# Pairing a minibinder with a DnaD domain-containing protein

A binder for this site on a DnaD domain-containing protein faces two kinds of chemistry. An extended N-terminal segment offers backbone groups in need of hydrogen bonds, while the helices beside it mix greasy side chains with charged ones.

Target sequence: MIIEVDTKLLNAVPNINLNQLIFLSMVLNKNQIPNQDVRKIVSLISDDEISYLISQGLVTLIEKGSSKIYQETDLLKQKIAPDKDYFDLFYDIYPVYVLRPDGVKSYLRANVNKCRHFFNVTTGNSIAMKEHLINCLQYEINKKTREGKISYMKTMWRWLIDHQWEETEEEMADNSTTNTNAYGTELL

Starting minibinder: NERDLTLDEAISVIQRYPAALGEAIRRVETSSELRFPSPDDPDRETIIRLRRRGPVIRFEFVEVN

Predicted complex (target, then binder):
């Protein structure tokens, strides 16, 4: 059984309990959760707990026949939205051009509007995800610069559509000090 | 041997250990495990695996012999 929870909700929406946190996370990820599983979570969270979330303007209830459908509100989206233009931060870090191994200059920042759109869709309303992409980008640039491999840097568009940060995550995990492993305790 | 918990079993675990789960969510950097004696069999363990994927924590609920 797998459940996914957005950790930024703890900071954006104080004074909610764990049941309400899981409920909000499921509403925000509605396309990844079967309706039957959402219905079971609704049955375990109390009516008072749901009513509180509705009273704070965080979710709305839509009844279709015998079914209840919960949707996030614009207020909830605003509370988890970033204060900064994180794509502009990402863009300003991205190398403008590199010399490829054949000696040709390659411009890396093409397709800015596509890149902005893809960055925003991929990260959604998650500040932590936006920061994560920026951190992965910075790690990769620093590593490639140290190793003399910056000439192989992808264009910004290819970096985004290929999900290049996922390879960087693996490299960061491999380069961290060893997994914390006592038998049966925390593991990477 | 490892089996996945059902949704009802996972929700029961969430309700039983809210403080431990809340603390684990706040502390996890990459991955972590919580282990509890299974309620129906003291020779089995319930394991909650947490994996951080950027802003999202993935919980996996299993039982082992």
């Amino acid at each position: 059984m797998i459940i996914e929870v957005d950790t930024k909700l703890l900071n954006a929406v104080p004074n909610i309990n764990l049941n309400q946190l899981i409920f909000l996370s499921m509403v925000l990820n509605k396309n990844q959760i079967p309706n039957q599983d959402v219905r079971k979570i609704v049955s375990l969270i109390s009516d008072d707990e749901i009513s509180y979330l509705i009273s704070q303007g965080l979710v709305t209830l839509i009844e279709k026949g015998s079914s209840k459908i919960y949707q996030e509100t614009d207020l909830l989206k605003q509370k988890i939205a970033p204060d900064k233009d994180y794509f502009d931060l990402f863009y300003d870090i991205y190398p403008v051009y590199v010399l490829r191994p054949d000696g040709v200059k390659s411009y890396l920042r093409a397709n800015v509007n596509k890149c902005r759109h893809f960055f925003n869709v991929t990260t959604g309303n998650s500040i932590a995800m936006k920061e994560h992409l920026i951190n992965c980008l910075q790690y990769e640039i620093n590593k490639k610069t140290r190793e003399g491999k910056i000439s192989y840097m992808k264009t910004m568009w290819r970096w985004l559509i290929d999900h290049q940060w996922e390879e960087t995550e693996e490299e960061m995990a491999d380069n961290s000090t060893t997994n914390t492993n006592a038998y049966g305790t925390e593991l990477l | 041997n490892e089996r996945d918990l059902t949704l009802d079993e996972a929700i029961s675990v969430i309700q039983r250990y809210p403080a431990a789960l809340g603390e684990a969510i706040r502390r996890v950097e990459t991955s972590s495990e919580l282990r509890f004696p299974s309620p129906d069999d003291p020779d089995r363990e319930t394991i909650i695996r947490l994996r951080r994927r950027g802003p999202v924590i993935r919980f996996e609920f299993v039982e082992v012999n």

The 65-residue binder lays its fourth strand and the preceding loop along the target's N-terminus, pairing backbones with target Met1, Ile3, Val5 and Thr7. Its first helix covers target Leu18, Ile22, Ile41 and Leu44 and forms a salt bridge with target Lys40.

All structures and binding outcomes here are computed, not measured. Each mutant of the binder is compared with its parent, the best design so far.

## 1. Positions 55, 57 and 60

This mutant has tyrosine in place of Pro55, tryptophan in place of Ile57 and aspartate in place of Glu60. The proline and isoleucine make backbone hydrogen bonds with target Thr7 and Val5, respectively, while the glutamate grazes target Met1 and Ile2. The predicted outcome, against the parent, is a loss. No reliable pose emerges, perhaps because tryptophan crowds the paired backbones.

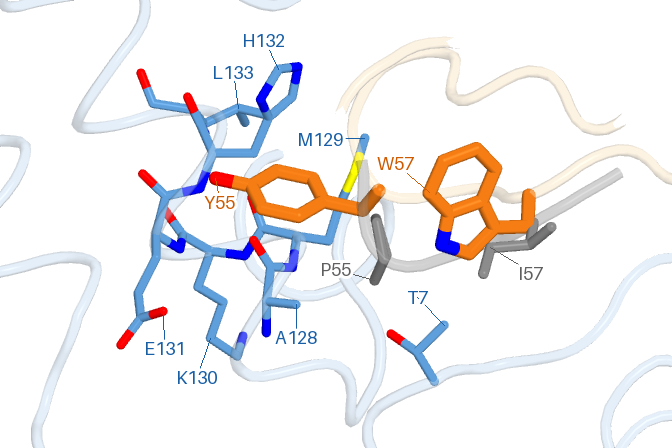
Tyr55 and Trp57 overlaid on the parent's pose near target Thr7 and Glu131, with old side chains gray, new ones orange and target residues blue. Throughout, dashed lines are the polar contacts of just the one model drawn; a bond that most other predictions lack is treated as absent in the text.

## 2. Positions 4, 25 and 59

Alanine goes in place of Asp4, arginine in place of Ile25 and lysine in place of Phe59. The first two originals hardly reach the target, while the phenylalanine rests on target Ile3 and Val5. The prediction is affinity-reducing, with no dependable pose. Placing charges against greasy surfaces is a plausible cause.

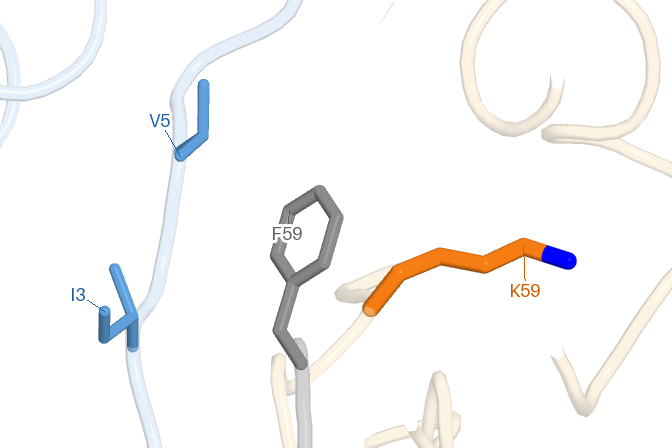
Lysine in place of Phe59, overlaid on the parent's pose beside target Ile3 and Val5.

## 3. Position 61

Binder Phe61, late in strand 4, bonds to the backbone of target Met1 and leans on that residue and target Ile3. If you put valine in its place, predicted binding stays put. Valine only brushes the methionine, but binder Gln15 gains a hydrogen bond to target Leu44's backbone, which may compensate.

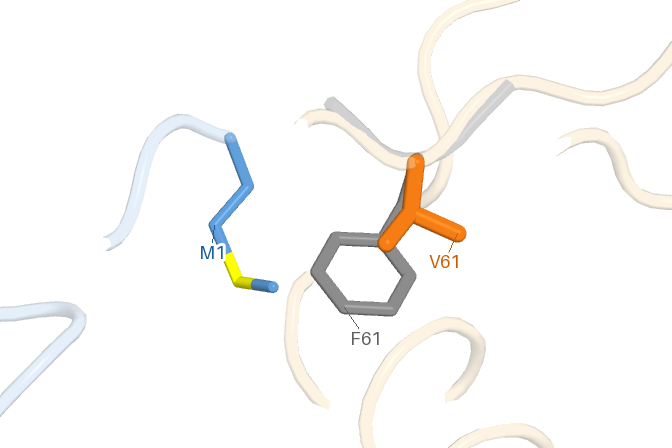
Valine in place of Phe61 near target Met1, with the parent overlaid on the new pose.

## 4. Positions 5, 11 and 31

Here phenylalanine stands in place of Leu5, leucine in place of Ile11 and glycine in place of Ser31. Only the isoleucine has substantial contacts, with target Ile41 and Leu44. The computed outcome is a wash. The pose shifts and binder Phe5 pairs backbones with target Met1. Leucine keeps isoleucine's partners, suggesting that either shape fits.

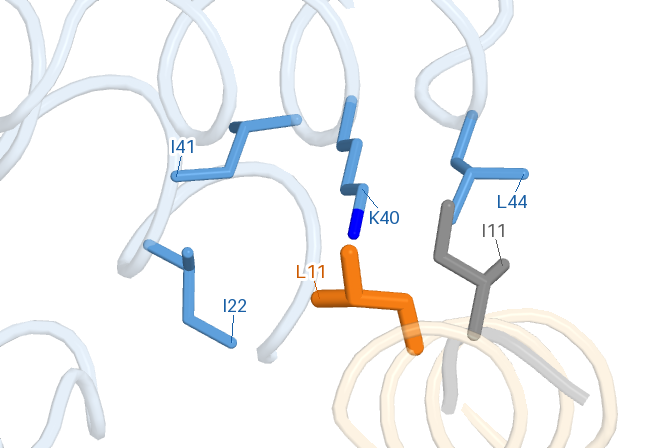
Leucine in place of Ile11, beside target Ile41 and Leu44.

## 5. Positions 26, 27 and 58

The mutations are lysine in place of Arg26, methionine in place of Arg27 and leucine in place of Arg58. The first arginine skims target Leu10, the second has no stable partner, and the third forms a salt bridge with target Glu4. The mutant is predicted to be affinity-neutral. Leucine lies against target Ile2 and Glu4, so that charge pair seems dispensable.

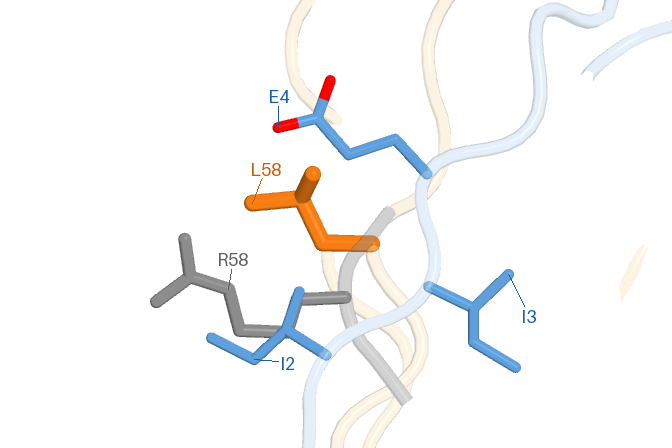
Leucine in place of Arg58, beside target Ile2 and Glu4.

## 6. Position 57

Binder Ile57 pairs backbones with target Val5 and touches target Thr7. Put valine in its place and predicted binding goes up sharply, making this the new parent. Both contacts persist, but the pose shifts: binder Ile14 reaches target Leu44 as binder Ile11 leaves target Ile41. A smaller side chain may let the binder settle differently.

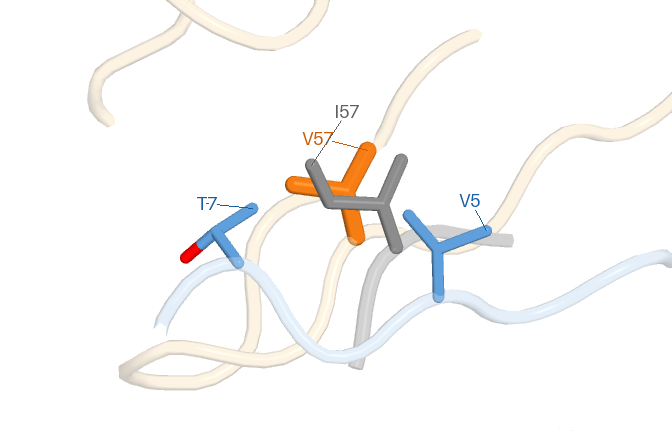
Valine in place of Ile57, beside target Val5 and Thr7.

## 7. Position 8

Serine goes in place of Asp8, the helix 1 residue that forms the salt bridge with target Lys40. Relative to the parent, the modelled result is a large loss. Serine makes no lasting target contact, probably because it is short and lacks the charge to attract lysine.

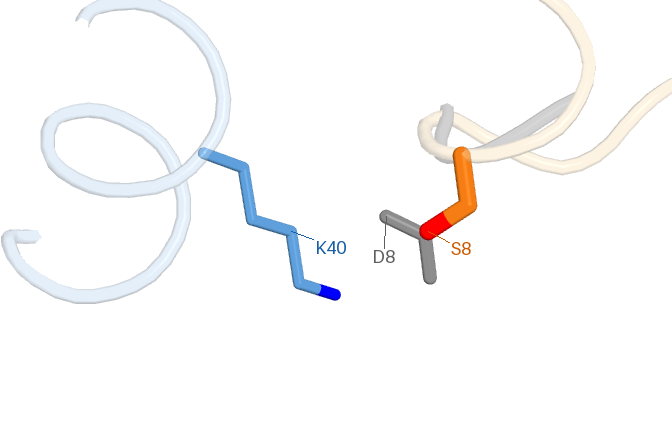
Serine in place of Asp8 near target Lys40, with the parent overlaid on the new pose.

## 8. Position 53

This mutant has tryptophan in place of Arg53, a strand 3 residue without a regular target partner. Its predicted class is affinity-neutral. The ring merely grazes target Ala128 and Glu131, likely burying too little surface to matter.

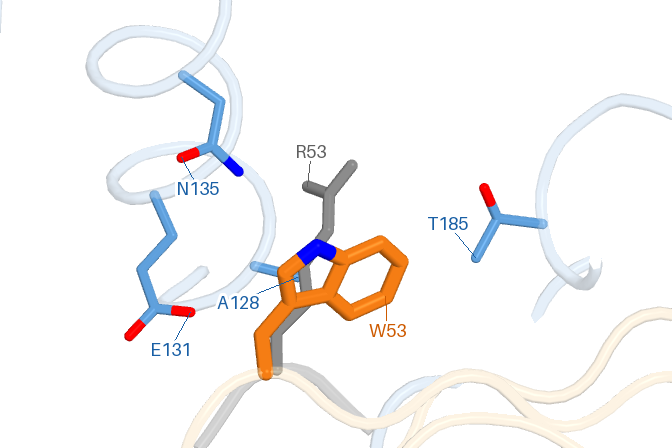
Tryptophan in place of Arg53 near target Ala128 and Glu131, with the parent overlaid on the new pose.

## 9. Positions 10, 21 and 56

Lysine goes in place of Ala10, phenylalanine in place of Leu21 and lysine in place of Val56. The originals touch target Met1, Leu18 and Glu4, respectively. Make these together and expected binding drops steeply. No trustworthy pose remains. Added bulk or charge could be responsible, but no single mutation can be blamed.

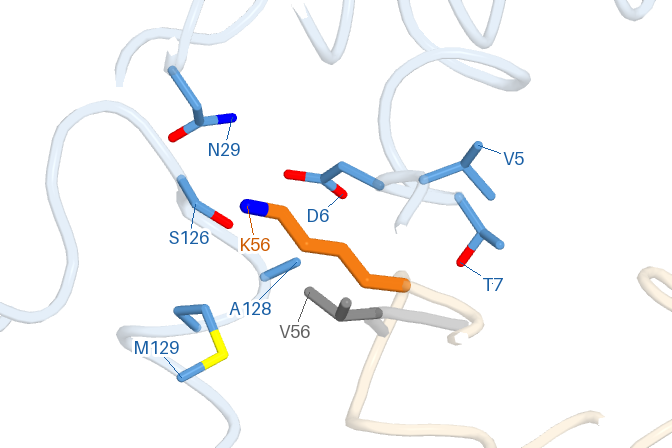
Lysine in place of Val56, overlaid on the parent's pose near target Val5, Asp6 and Thr7.

## 10. Positions 35, 58 and 61

Next come histidine in place of Arg35, tyrosine in place of Arg58 and methionine in place of Phe61. The first arginine has no stable target contact, the second pairs with target Glu4, and the phenylalanine meets target Met1 and Ile3. The predicted outcome is a heavy loss, with the pose uncertain. Positions 58 and 61 tolerate other replacements, so these particular side chains or their combination may be at fault.

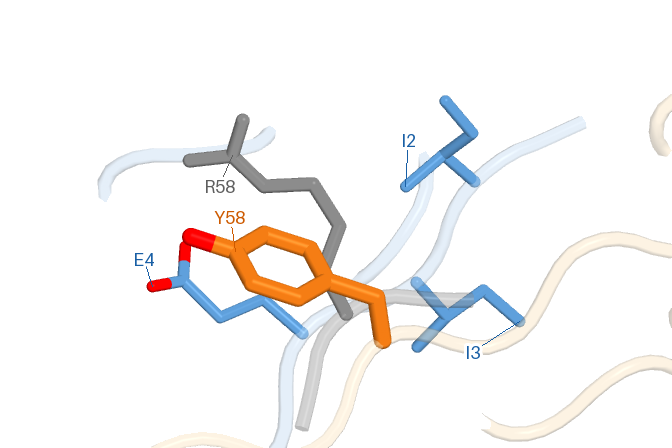
Tyrosine in place of Arg58, with target Ile2, Ile3 and Glu4.

## 11. Position 22

Leucine goes in place of Gly22, which sits in helix 2 and scarcely reaches target Leu18. The prediction is strongly affinity-enhancing, and this mutant becomes the parent. Leucine lightly touches target Leu10, Ile16, Asn17, Leu18 and Leu21. It may fill a mostly greasy gap while also steadying the helix, since leucine favors helices far more than glycine does.

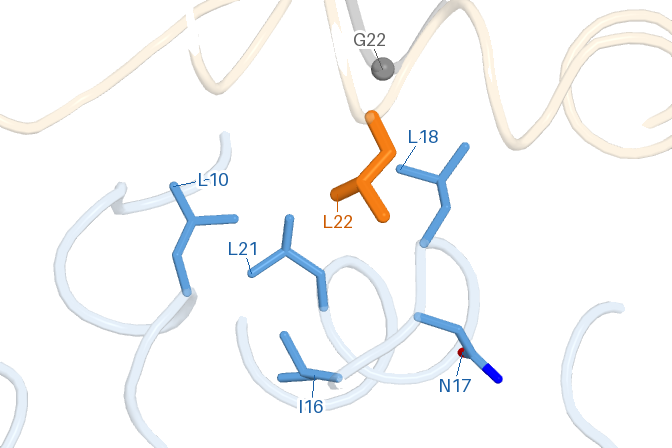
Leucine in place of Gly22, among target Leu10, Ile16, Asn17, Leu18 and Leu21.

## 12. Position 56

Binder Val56, on strand 4, rests against target Glu4. With isoleucine in its place, computed binding holds level. The longer side chain also reaches target Asp6, but extra hydrocarbon against an acidic residue probably earns little.

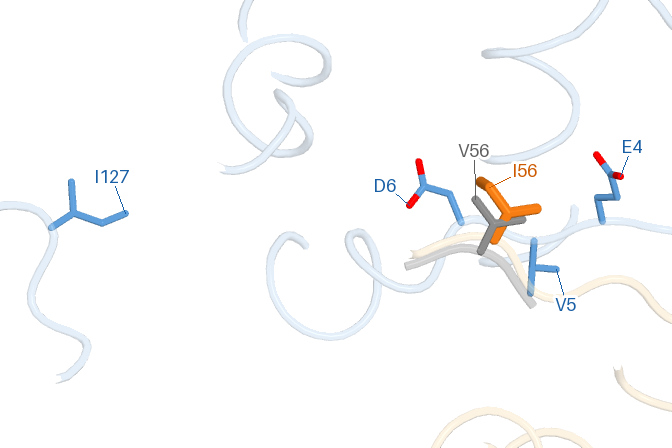
Isoleucine in place of Val56, beside target Glu4 and Asp6.

## 13. Position 57

Isoleucine returns in place of Val57, which pairs backbones with target Val5. Compared with the parent, the prediction is a wash, so valine stays. Isoleucine keeps the bond and adds contact with target Thr7. Valine's earlier advantage may depend on context, as the binder now carries Leu22, though the contacts do not explain how.

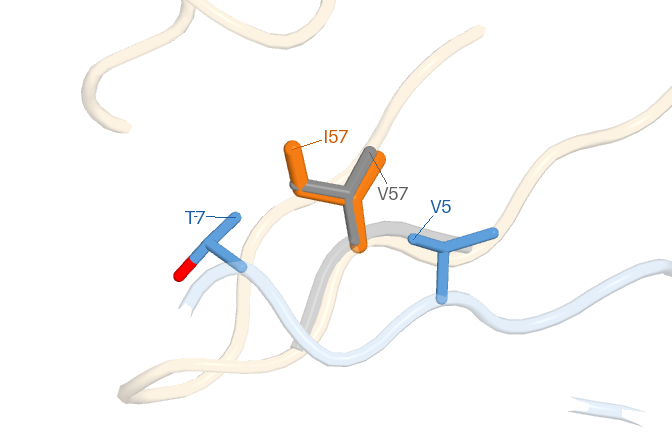
Isoleucine in place of Val57 near target Val5 and Thr7, with the parent overlaid on the new pose.

## 14. Position 11

The sole mutation is leucine in place of Ile11, which now lies against target Lys40 and Leu44. It is modelled as affinity-neutral. Leucine retains both partners, again suggesting that this patch accepts either branching pattern.

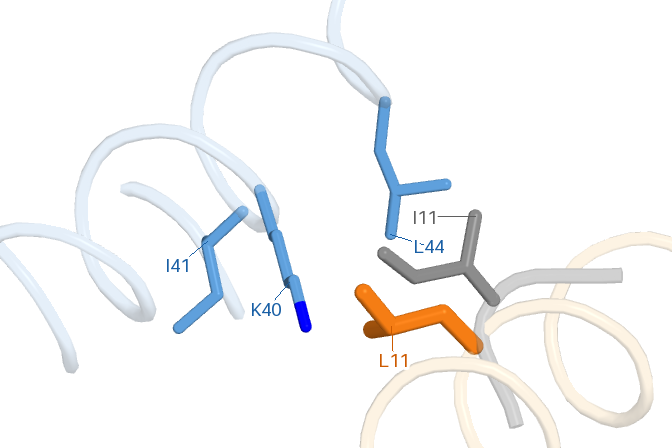
Leucine in place of Ile11, beside target Lys40 and Leu44.

## 15. Positions 21, 47 and 55

This mutant has isoleucine in place of Leu21, valine in place of Ile47 and histidine in place of Pro55. The leucine touches target Leu18, binder Ile47 has no lasting partner, and the proline spans target Asp6 to Lys8. If you make all three, predicted binding stays put. Contact with target Leu18 survives, as do the hydrogen bonds to target Thr7, presumably because they use the binder's backbone.

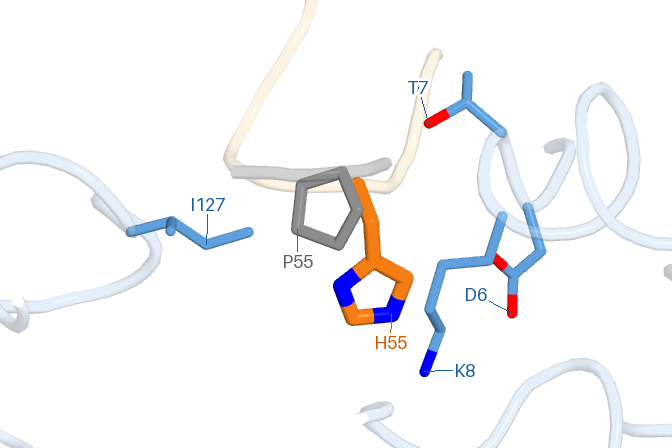
Histidine in place of Pro55, beside target Asp6, Thr7 and Lys8.

## 16. Positions 5, 53 and 55

Tryptophan goes in place of both Leu5 and Pro55, and tyrosine in place of Arg53. The leucine brushes target Met1, the proline bonds to target Thr7, and the arginine lacks a firm contact. The computed outcome is a wash. In a shifted pose, binder Tyr53 meets target Met172 and binder Trp55 meets target Glu131, but the salt bridge to target Lys40 disappears. Gains and losses may cancel.

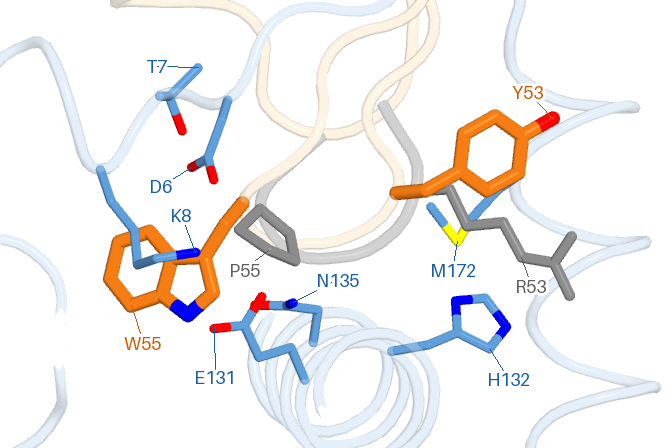
Trp55 and Tyr53 near target Lys8, Glu131 and Met172, with the parent overlaid on the new pose.

## 17. Positions 10, 58 and 61

The mutations are isoleucine in place of Ala10, histidine in place of Arg58 and tryptophan in place of Phe61. The alanine and phenylalanine now only skim target Met1, while the arginine has its salt bridge to target Glu4. The predicted class is affinity-enhancing, and all three carry forward. Histidine hydrogen-bonds to that glutamate, isoleucine grazes the methionine, and tryptophan finds no stable contact. Binder Phe59 even loses its backbone bond to target Ile3, so the contacts leave the gain unexplained.

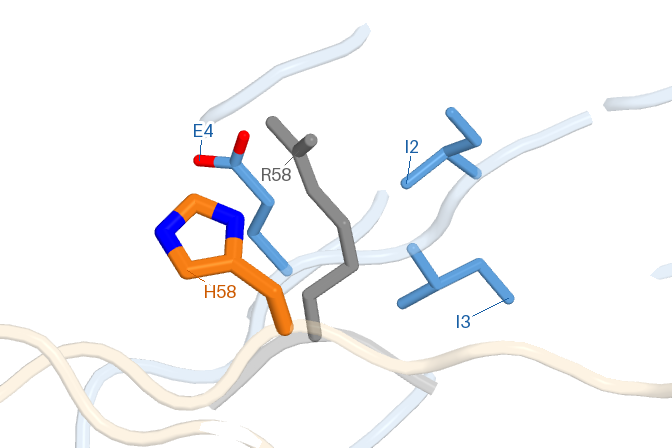
Histidine in place of Arg58, with target Ile2, Ile3 and Glu4.

## 18. Positions 22, 26 and 55

Histidine goes in place of Leu22, alanine in place of Arg26 and tyrosine in place of Pro55. The originals contact target Asn17, Leu10 and Asp6 to Lys8, respectively. Make these mutations and predicted binding goes down. Histidine hydrogen-bonds to target Ile16's backbone and tyrosine to target Asp83, but binder positions 25 and 26 loosen around target Leu10. New polar bonds may not repay the lost packing.

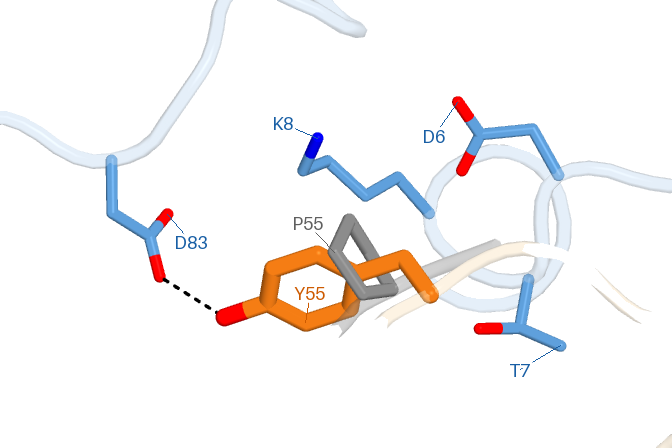
Tyrosine in place of Pro55, beside target Thr7, Lys8 and Asp83.

## What this target asks of a binder

The best design is mutant 17, with predicted binding far better than the start's. It carries Ile10, Leu22, Val57, His58 and Trp61.

Final sequence: NERDLTLDEIISVIQRYPAALLEAIRRVETSSELRFPSPDDPDRETIIRLRRRGPVVHFEWVEVN

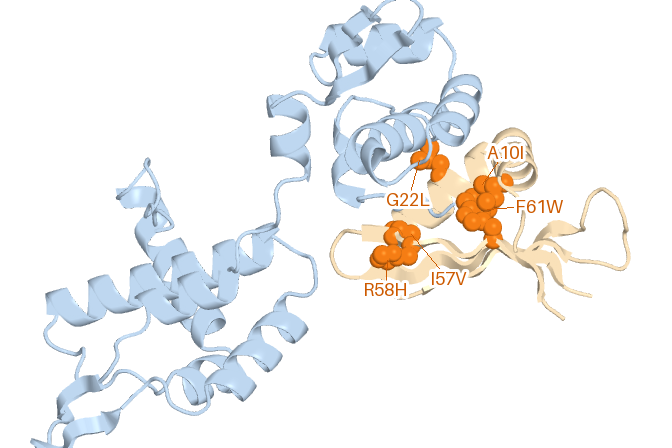
The final complex, with the target pale blue, the binder pale orange and side chains that differ from the start as orange spheres.

Along the target's N-terminus, the predictions favor backbone pairing from binder positions 55 and 57 to target Thr7 and Val5. Position 57 suits a compact, beta-branched residue: valine does far better than isoleucine in one background and ties in another. Position 56 accepts either. The best design keeps a greasy Phe59 against target Val5, and its position 58 meets target Glu4 without needing arginine's salt bridge.

On the binder's helices, the predictions favor an acidic Asp8 facing target Lys40, and leucine over glycine at position 22. Aliphatic side chains at binder positions 11, 14, 21 and 25 cover the hydrophobic surface around target Leu10, Leu18, Ile22 and Leu44.

The clearest thing to avoid is serine at position 8. Positive charges at positions 10, 25, 56 and 59, and large aromatics at 21, 57 and 58, also deserve caution, although their predicted losses all come in combination with other mutations.